Antibody variants against an MmcQ/YjbR family DNA-binding protein

The target is an MmcQ/YjbR family DNA-binding protein: MADDVDAIFQRLKRLTAEAGLPDVEESTSYGNPALKVGGKSFVAVKNAETIVISISLDDKEHLLEMAPDVYFQTDHYVGWPHLPVRAAVIGDEELRLRLIGAWLFRAPKKLAAGFKDQARS

The starting antibody Fv, numbered sequentially along VH and VL, is: VH: QVQLVQSGAEVKKPGSSVKVSCKASGGSPKFVSYHWVRQAPGQGLEWMGGILAVYGVADYNQRFKGRVTITADESTSTAYMELSSLRSEDTAVYYCARKYILDNDSRGLDYWGQGTLVTVSS VL: DIVMTQTPLSLSVTPGQPASISCRSSQSLVGSSLKTLLHWYLQKPGQSPQLLIYFVSNRASGVPDRFSGSGSGTDFTLKISRVEAEDVGVYYCMQPYSNSITFGQGTKLEIK

This is the structural model for those sequences.
């Protein structure tokens, strides 16, 4: 699982579809497979072990404190709205919820509001 | 330790609406969802819907389509459920419950409110 | 939706005797985290439901060891090795898989 970048990327694509996230585009980010919304990357596969999600600094701090066996940080990411995730440890249900958060973080304001309104109905 | 405290019992007429509150006290983790489960007299538990409090994203049981609105106020750690177009069949105890959304520690609905009786009668 | 089917729906047991409750799901509850997303709740008379067993077989805090859970895939069982008077109430299996929560119909346990 963690030693196949393509398998992790297919997992991300499946989970974003299951979450009903609109306007998701496949792309690359600095040579890594990535998913984008509104031209901005919200998640990428860094390597065979690591997913990097977009996240607010406040949420990142909470996850690092509460779940250090799943989430971690290297010096490269300190102070940035990016959070490394251990692909082999995180389950699909939690990852799907993280993908919703990452998408909301990067999505254009109108698109994000439309998604939240749809969930209510 | 988390406690979920719900608003008091209500008596309503058919066709009206009710809004029930659920306040989480104590040290609640940021990444939780709040769920509403009702129980009609002598009946089982029925999930109505839930909300990802941190994202403001709600999901609903299709059976309540368009009648239920679930919201949350993060600043007060309070969830709300509003049920509209009340019928006598909506007479039930309404529970709120909490789900921790980190899979490695999730244990289902681990904290429950005391329940709120809503009676719908003419 | 995942349908959760409990059997029996009612159970009357002599104190000190064992009890067994079955729960069947309409599809596998094995999540991608390798955990099976099946929990058991007990609702004692006049009380809110309380978590009894999580992830098939783990007892919640304060739950006596006479309670045990087992099963895999779609078939699950809750056992009480020796029923006591305080065990009366309604037992529910529950799945939190995907975007919705489904409870079984409940099994009412009574003392003869």
């Amino acid at each position: 699982m963690a030693d196949d970048v393509d398998a992790i990327f297919q997992r991300l694509k499946r989970l974003t579809a299951e979450a009903g996230l609109p306007d998701v585009e496949e792309s690359t980010s600095y040579g890594n497979p990535a998913l984008k919304v509104g031209g901005k990357s919200f998640v990428a596969v860094k390597n065979a072990e690591t997913i990097v999600i977009s996240i607010s600094l406040d949420d990142k701090e909470h996850l690092l404190e509460m779940a250090p066996d799943v989430y971690f940080q290297t010096d490269h990411y300190v102070g940035w709205p990016h959070l490394p995730v251990r692909a082999a440890v995180i389950g699909d249900e939690e990852l799907r919820l993280r993908l919703i958060g990452a998408w909301l973080f990067r999505a254009p304001k109108k698109l994000a509001a439309g998604f939240k309104d749809q969930a209510r109905s | 330790q988390v406690q979920l405290v719900q608003s008091g019992a209500e008596v309503k007429k058919p066709g009206s609406s009710v809004k029930v509150s659920c306040k989480a006290s104590g040290g609640s983790p940021k990444f939780v969802s709040y769920h509403w489960v009702r129980q009609a007299p002598g009946q089982g538990l029925e999930w109505m819907g839930g909300i990802l409090a941190v994202y403001g994203v709600a999901d609903y049981n299709q059976r309540f389509k368009g009648r239920v609105t679930i919201t949350a106020d993060e600043s007060t750690s309070t969830a709300y459920m509003e049920l509209s177009s009340l019928r006598s069949e909506d007479t039930a105890v309404y529970y709120c419950a909490r789900k921790y959304i980190l899979d490695n520690d999730s244990r289902g609905l681990d904290y429950w409110g005391q329940g709120t009786l809503v009676t719908v009668s003419s | 939706d995942i349908v959760m089917t409990q059997t029996p729906l009612s159970l009357s047991v002599t104190p000190g005797q064992p009890a067994s409750i079955s729960c069947r799901s309409s599809q596998s509850l094995v999540g991608s985290s390798l955990k099976t997303l099946l929990h058991w709740y007990l609702q004692k008379p006049g009380q809110s439901p309380q978590l009894l067993i999580y992830f098939v077989s783990n007892r919640a805090s304060g739950v006596p060891d006479r309670f045990s859970g087992s099963g895999s895939g779609t078939d699950f069982t809750l056992k009480i090795s020796r029923v006591e008077a305080e065990d009366v109430g309604v037992y529910y299996c529950m799945q939190p898989y995907s975007n919705s929560i489904t409870f079984g119909q409940g099994t009412k346990l009574e003392i003869k």

Every structure and effect here is predicted, and none is measured.

Round 1 mutates VH tyrosine 55 to tryptophan. This CDR-H2 tyrosine lies against target Gly101 and Leu104 and hydrogen-bonds to Arg98 and, through its backbone, Lys116. For this variant, predicted affinity declines sharply. No reliable binding pose emerges, perhaps because the larger ring does not fit. The starting design remains the parent sequence, which only an improvement replaces.

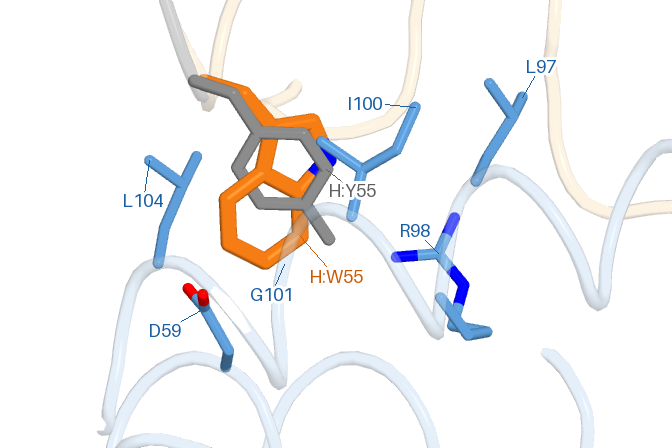
VH tyrosine 55 (gray) to tryptophan (orange), overlaid on the parent pose, with target Arg98, Gly101 and Leu104 (blue). Throughout, dashed lines are the polar contacts of just the one model drawn; the description keeps to bonds found in a majority of the models.

Round 2 mutates VL serine 32, which hydrogen-bonds to target Asp92 from CDR-L1, to lysine. There is reason to expect weaker binding. Lysine touches target Arg11 and Asp92 but loses the hydrogen bonds, and nearby Arg14 probably repels it.

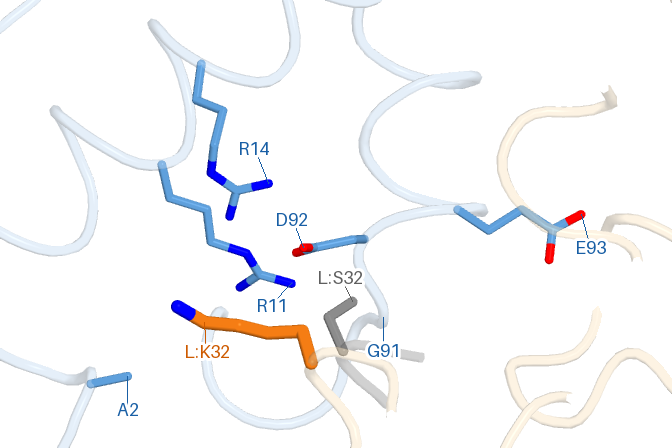
VL serine 32 to lysine, with target Arg11, Arg14 and Asp92.

Round 3 combines VH phenylalanine 31 to glutamate with VH tyrosine 55 to tryptophan. The CDR-H1 phenylalanine nestles against target Asp59, His62, Leu63 and Arg98. With both mutations, the modelled antibody binds far more loosely. It finds no dependable pose, which the tryptophan alone could explain.

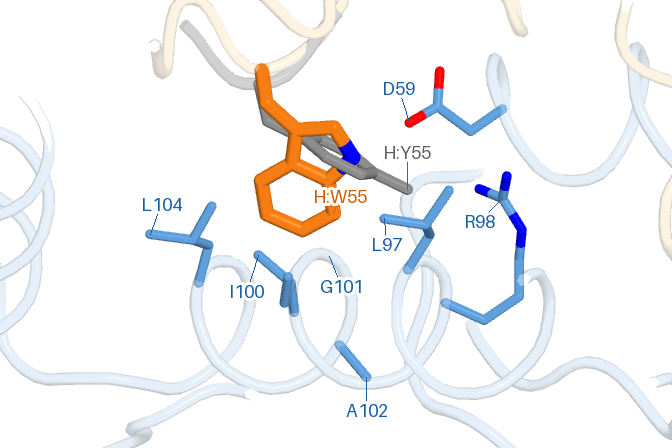
VH tyrosine 55 to tryptophan, overlaid on the parent pose, with target Arg98 and Leu104.

Round 4 changes the same pair, VH phenylalanine 31 to lysine and VH tyrosine 55 to asparagine. The prediction is much worse binding. No convincing complex forms, plausibly because two aromatic packing surfaces disappear together.

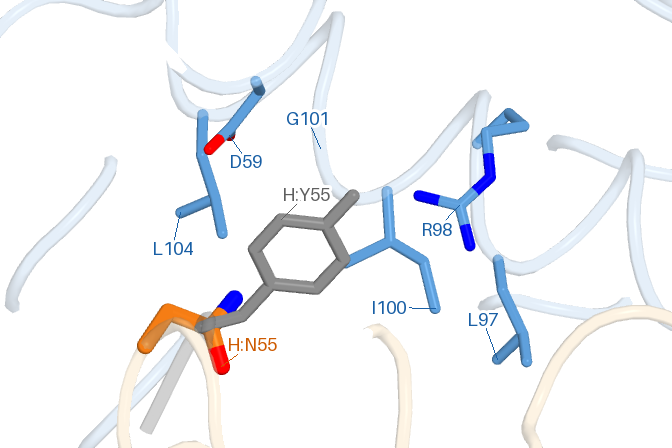
VH tyrosine 55 to asparagine, overlaid on the parent pose, with target Gly101 and Leu104.

Round 5 tries VH phenylalanine 31 to tyrosine with VH tyrosine 55 to arginine. Computed affinity falls steeply, and the pose is uncertain. Target Arg98 may repel the arginine, though neither mutation is isolated here.

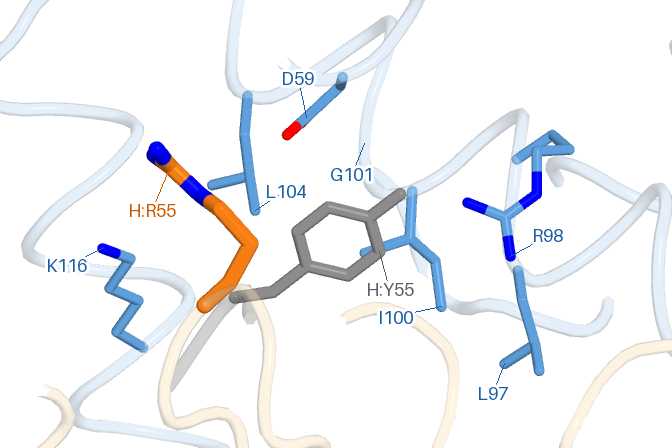
VH tyrosine 55 to arginine, overlaid on the parent pose, with target Arg98 and Lys116.

Round 6 mutates VH isoleucine 101 to histidine and VL serine 33 to alanine. The CDR-H3 isoleucine rests on target Leu97, while the serine grazes Gly91. We can expect stronger binding, and both mutations enter the parent sequence. Histidine still touches Leu97, VH Leu102 shifts to target Leu63, and VH Asn104 reaches target Val89 and Ile90. VH Asp103 also escapes the charges of target Glu93 and Glu94, so loop repositioning may explain the gain.

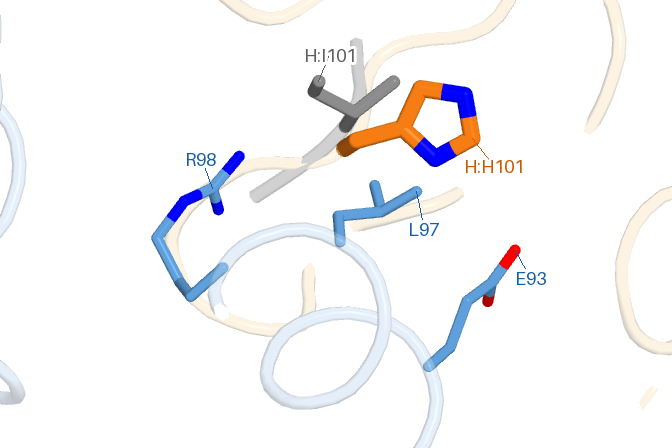
VH isoleucine 101 to histidine, with target Glu93, Leu97 and Arg98.

Round 7 mutates VH tyrosine 55, still contacting target Arg98, Gly101 and Leu104, to histidine. With this change, the antibody is predicted to bind much more loosely. No trustworthy pose remains, suggesting that a smaller, more polar ring cannot cover this patch.

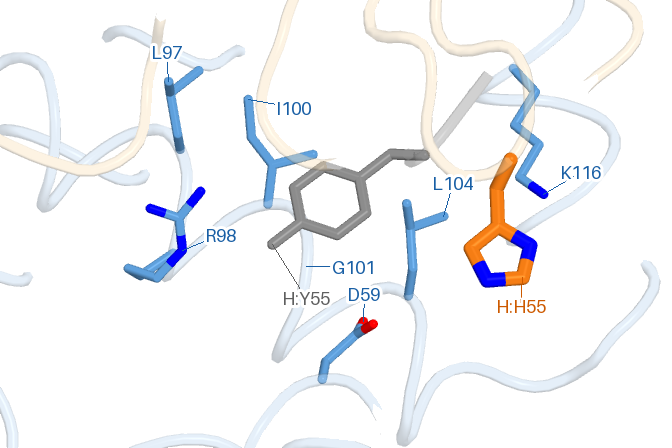
VH tyrosine 55 to histidine, overlaid on the parent pose, with target Arg98 and Leu104.

Round 8 pairs VH valine 57 to lysine with VH serine 106 to threonine. The valine meets target Phe115, and the serine brushes Glu93. Here the forecast is far worse binding, with no clear pose. A charge at the hydrophobic Phe115 contact is a plausible cause, although threonine may contribute.

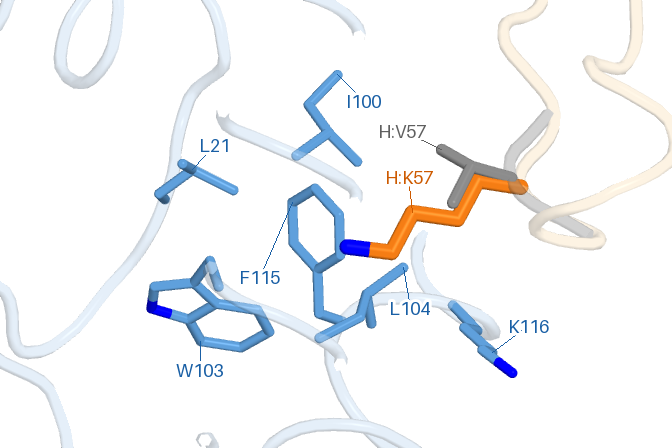
VH valine 57 to lysine, overlaid on the parent pose, with target Leu104 and Phe115.

Round 9 mutates VH phenylalanine 31, which spans target Asp59, His62, Leu63 and Arg98, to leucine. Predicted affinity declines. Leucine keeps only His62 and Leu63, suggesting that the site rewards a broad ring over hydrophobicity alone.

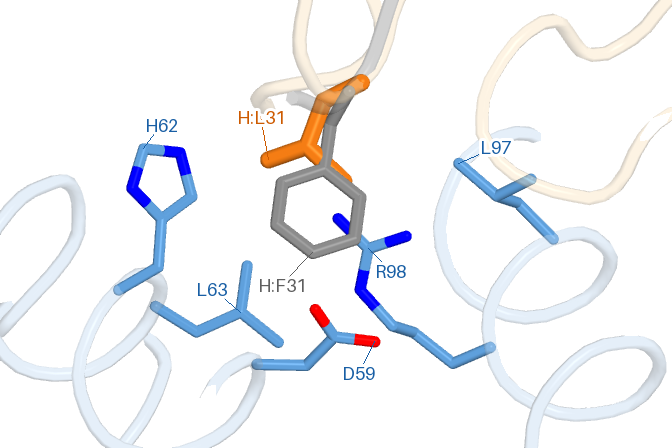
VH phenylalanine 31 to leucine, with target Asp59, His62, Leu63 and Arg98.

Round 10 mutates VH tyrosine 55, beside target Arg98, to glutamate. There is reason to expect much weaker binding. The antibody has no reliable placement, so any attraction to Arg98 apparently cannot replace the ring's packing.

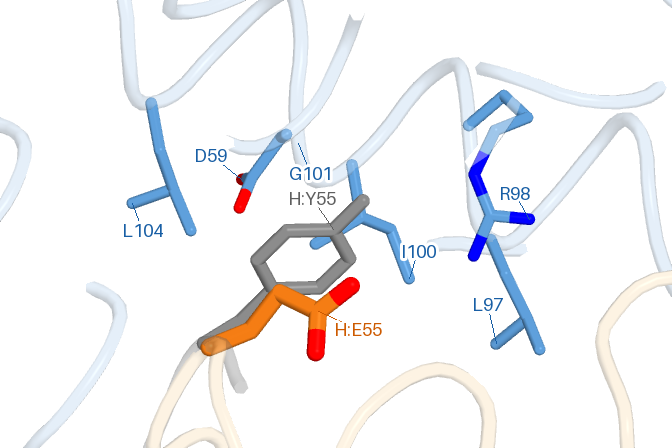
VH tyrosine 55 to glutamate, overlaid on the parent pose, with target Arg98 and Gly101.

Round 11 mutates VH aspartate 59 to glycine and VH asparagine 104 to proline. The aspartate makes no lasting contact, whereas the asparagine touches target Ile90 and hydrogen-bonds to Val89, Gly91 and Glu94. Once both are in place, modelled binding is far looser. The pose shifts, and neither new residue holds the target. Proline lacks both the side-chain amide and a backbone NH, which may account for this.

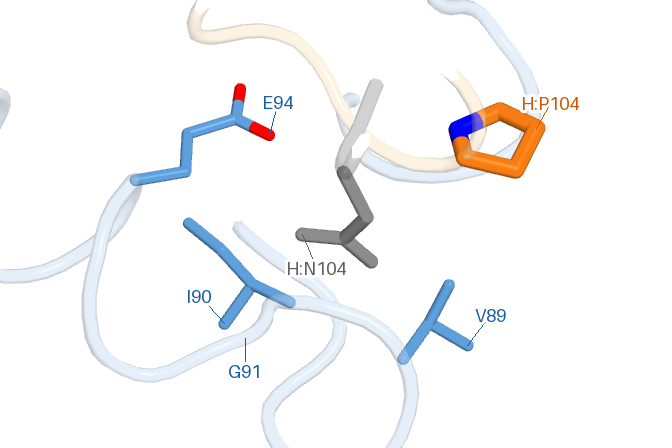
VH asparagine 104 to proline, with target Val89, Ile90, Gly91 and Glu94.

Round 12 mutates VH aspartate 103 to glycine and VL glycine 31 to aspartate. VH Asp103 touches target Ala67, lies near Asp69 and bonds through its backbone to Glu94, while VL Gly31 has no steady partner. The prediction is much better binding, and both mutations join the parent sequence. VH Gly103 keeps the backbone bond while presumably relieving repulsion. VL Asp31 hydrogen-bonds to the backbone of target Asp92 despite their like charges, and VL Tyr97 and Asn99 gain bonds to target Arg96 and Glu18, respectively. Either mutation, or both, could be responsible.

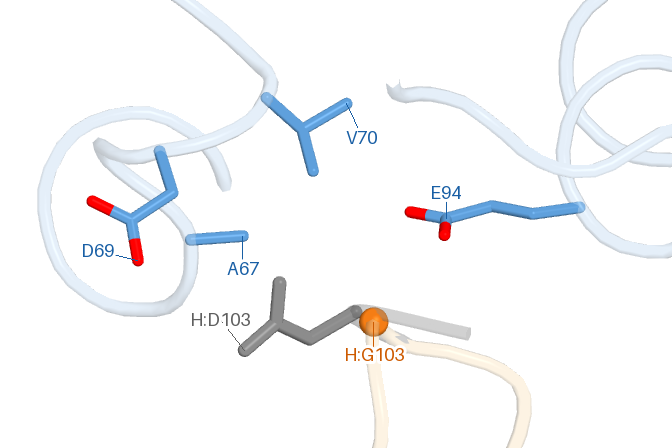
VH aspartate 103 to glycine, with target Ala67, Asp69 and Glu94.

Round 13 mutates VH phenylalanine 31, still on the patch around target His62, to tyrosine, and VL threonine 36, which has no regular contact, to aspartate. Predicted affinity holds steady, and the parent sequence stays. Tyrosine loses target Asp59 but keeps His62, Leu63 and Arg98, apparently enough ring packing. The aspartate finds no partner.

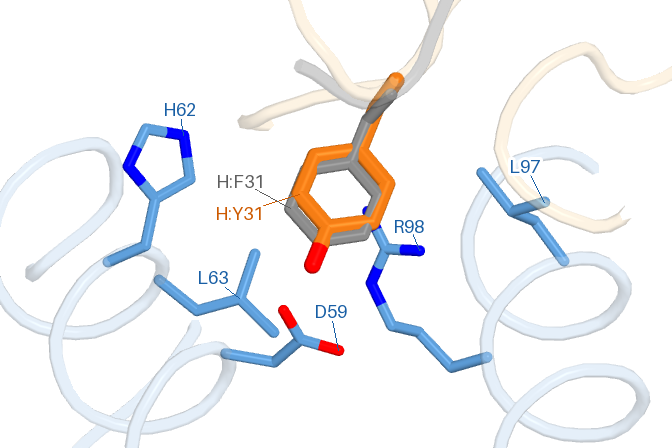
VH phenylalanine 31 to tyrosine, with target His62, Leu63 and Arg98.

Round 14 repeats VH phenylalanine 31 to tyrosine and mutates VH glycine 103, bonded to target Glu94, to lysine. Binding is expected to be neither stronger nor weaker, so neither is kept. Tyrosine packs as in round 13, while lysine retains the backbone bond and touches target Met66 and Ala67. This suggests that avoiding negative charge at VH 103 matters more than small size.

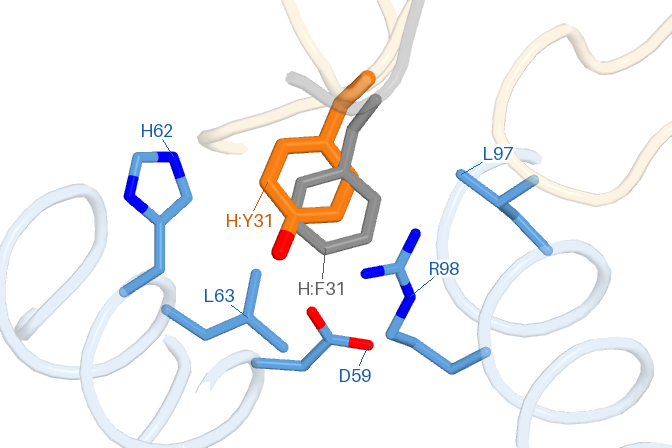
VH phenylalanine 31 to tyrosine, with target Asp59, His62 and Leu63.

Round 15 mutates VH valine 57, against target Phe115, to isoleucine, and VL aspartate 31, against target Asp92, to glutamate. With these changes, the modelled antibody binds far more loosely. Isoleucine keeps Phe115, but VH Tyr55 loses target Lys116 and VH Tyr60 loses target Ala119. Glutamate bonds to the backbones of target Asp92 and Glu93 while approaching the latter's charge. Extra bulk or repulsion could be to blame.

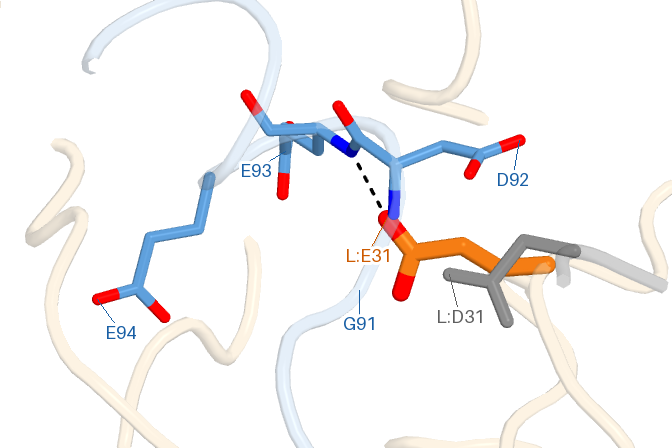
VL aspartate 31 to glutamate, with target Gly91, Asp92 and Glu93.

Round 16 mutates VH lysine 30 to aspartate and VL aspartate 31, the partner of target Asp92, to tyrosine. The lysine forms a salt bridge with target Asp59 and touches His62. The forecast is much worse binding, without a credible pose. Charge reversal probably turns attraction into repulsion, and the bulky tyrosine may also interfere.

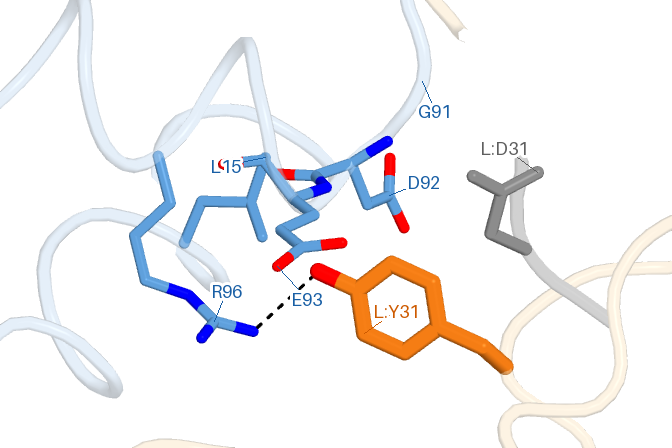
VL aspartate 31 to tyrosine, with target Gly91, Asp92 and Arg96.

Round 17 returns VH histidine 101, resting on target Leu97, to isoleucine. Predicted affinity improves, and the mutation is kept. Isoleucine now lies against target Glu93 and Glu94, VH Asn104 bonds to target Asp69, and VL Leu37 reaches target Glu93, although backbone bonds to target Lys116 and Arg96 disappear. The preferred residue may depend on its neighbors, or the gain in round 6 may have come from VL Ala33.

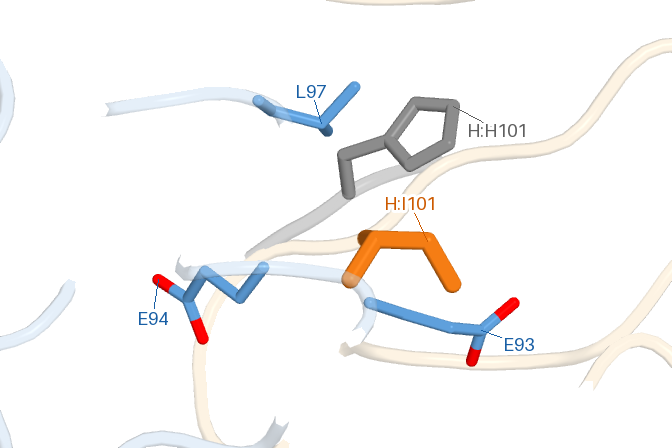
VH histidine 101 to isoleucine, with target Glu93, Glu94 and Leu97.

The best design carries VH aspartate 103 to glycine, VL glycine 31 to aspartate and VL serine 33 to alanine, and is predicted to bind far better than the start: VH: QVQLVQSGAEVKKPGSSVKVSCKASGGSPKFVSYHWVRQAPGQGLEWMGGILAVYGVADYNQRFKGRVTITADESTSTAYMELSSLRSEDTAVYYCARKYILGNDSRGLDYWGQGTLVTVSS VL: DIVMTQTPLSLSVTPGQPASISCRSSQSLVDSALKTLLHWYLQKPGQSPQLLIYFVSNRASGVPDRFSGSGSGTDFTLKISRVEAEDVGVYYCMQPYSNSITFGQGTKLEIK

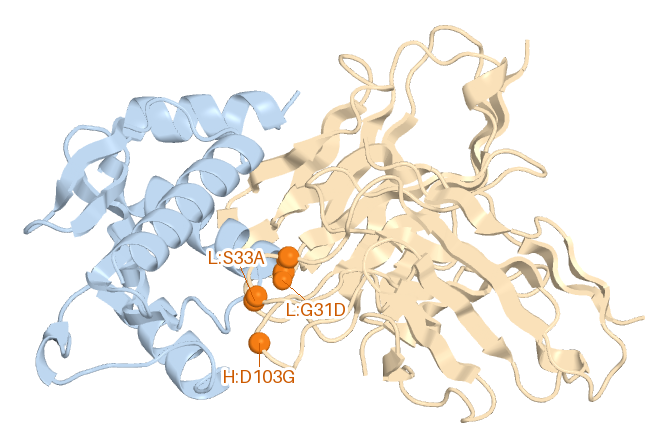
The final complex, with the target pale blue, the antibody pale orange and side chains that differ from the start as orange spheres.

Against this target, the predictions favor tyrosine at VH 55 over target Gly101 and Leu104, an aromatic ring at VH 31 against target His62, Leu63 and Arg98, and compact valine at VH 57 beside target Phe115. Around these, the favored design has salt bridges from VH Lys30 to target Asp59 and from VH Lys99 to target Glu93. Near the target's acidic stretch from Asp92 to Glu94, the predictions prefer isoleucine at VH 101, a nonacidic residue at VH 103, and short hydrogen-bonding side chains at VL 31 and 32. They argue against replacing VH Tyr55, shrinking VH Phe31 or placing lysine at VL 32. Less certainly, since these mutations come in pairs, they also disfavor an acid at VH 30, proline at VH 104 and larger residues at VH 57 or VL 31.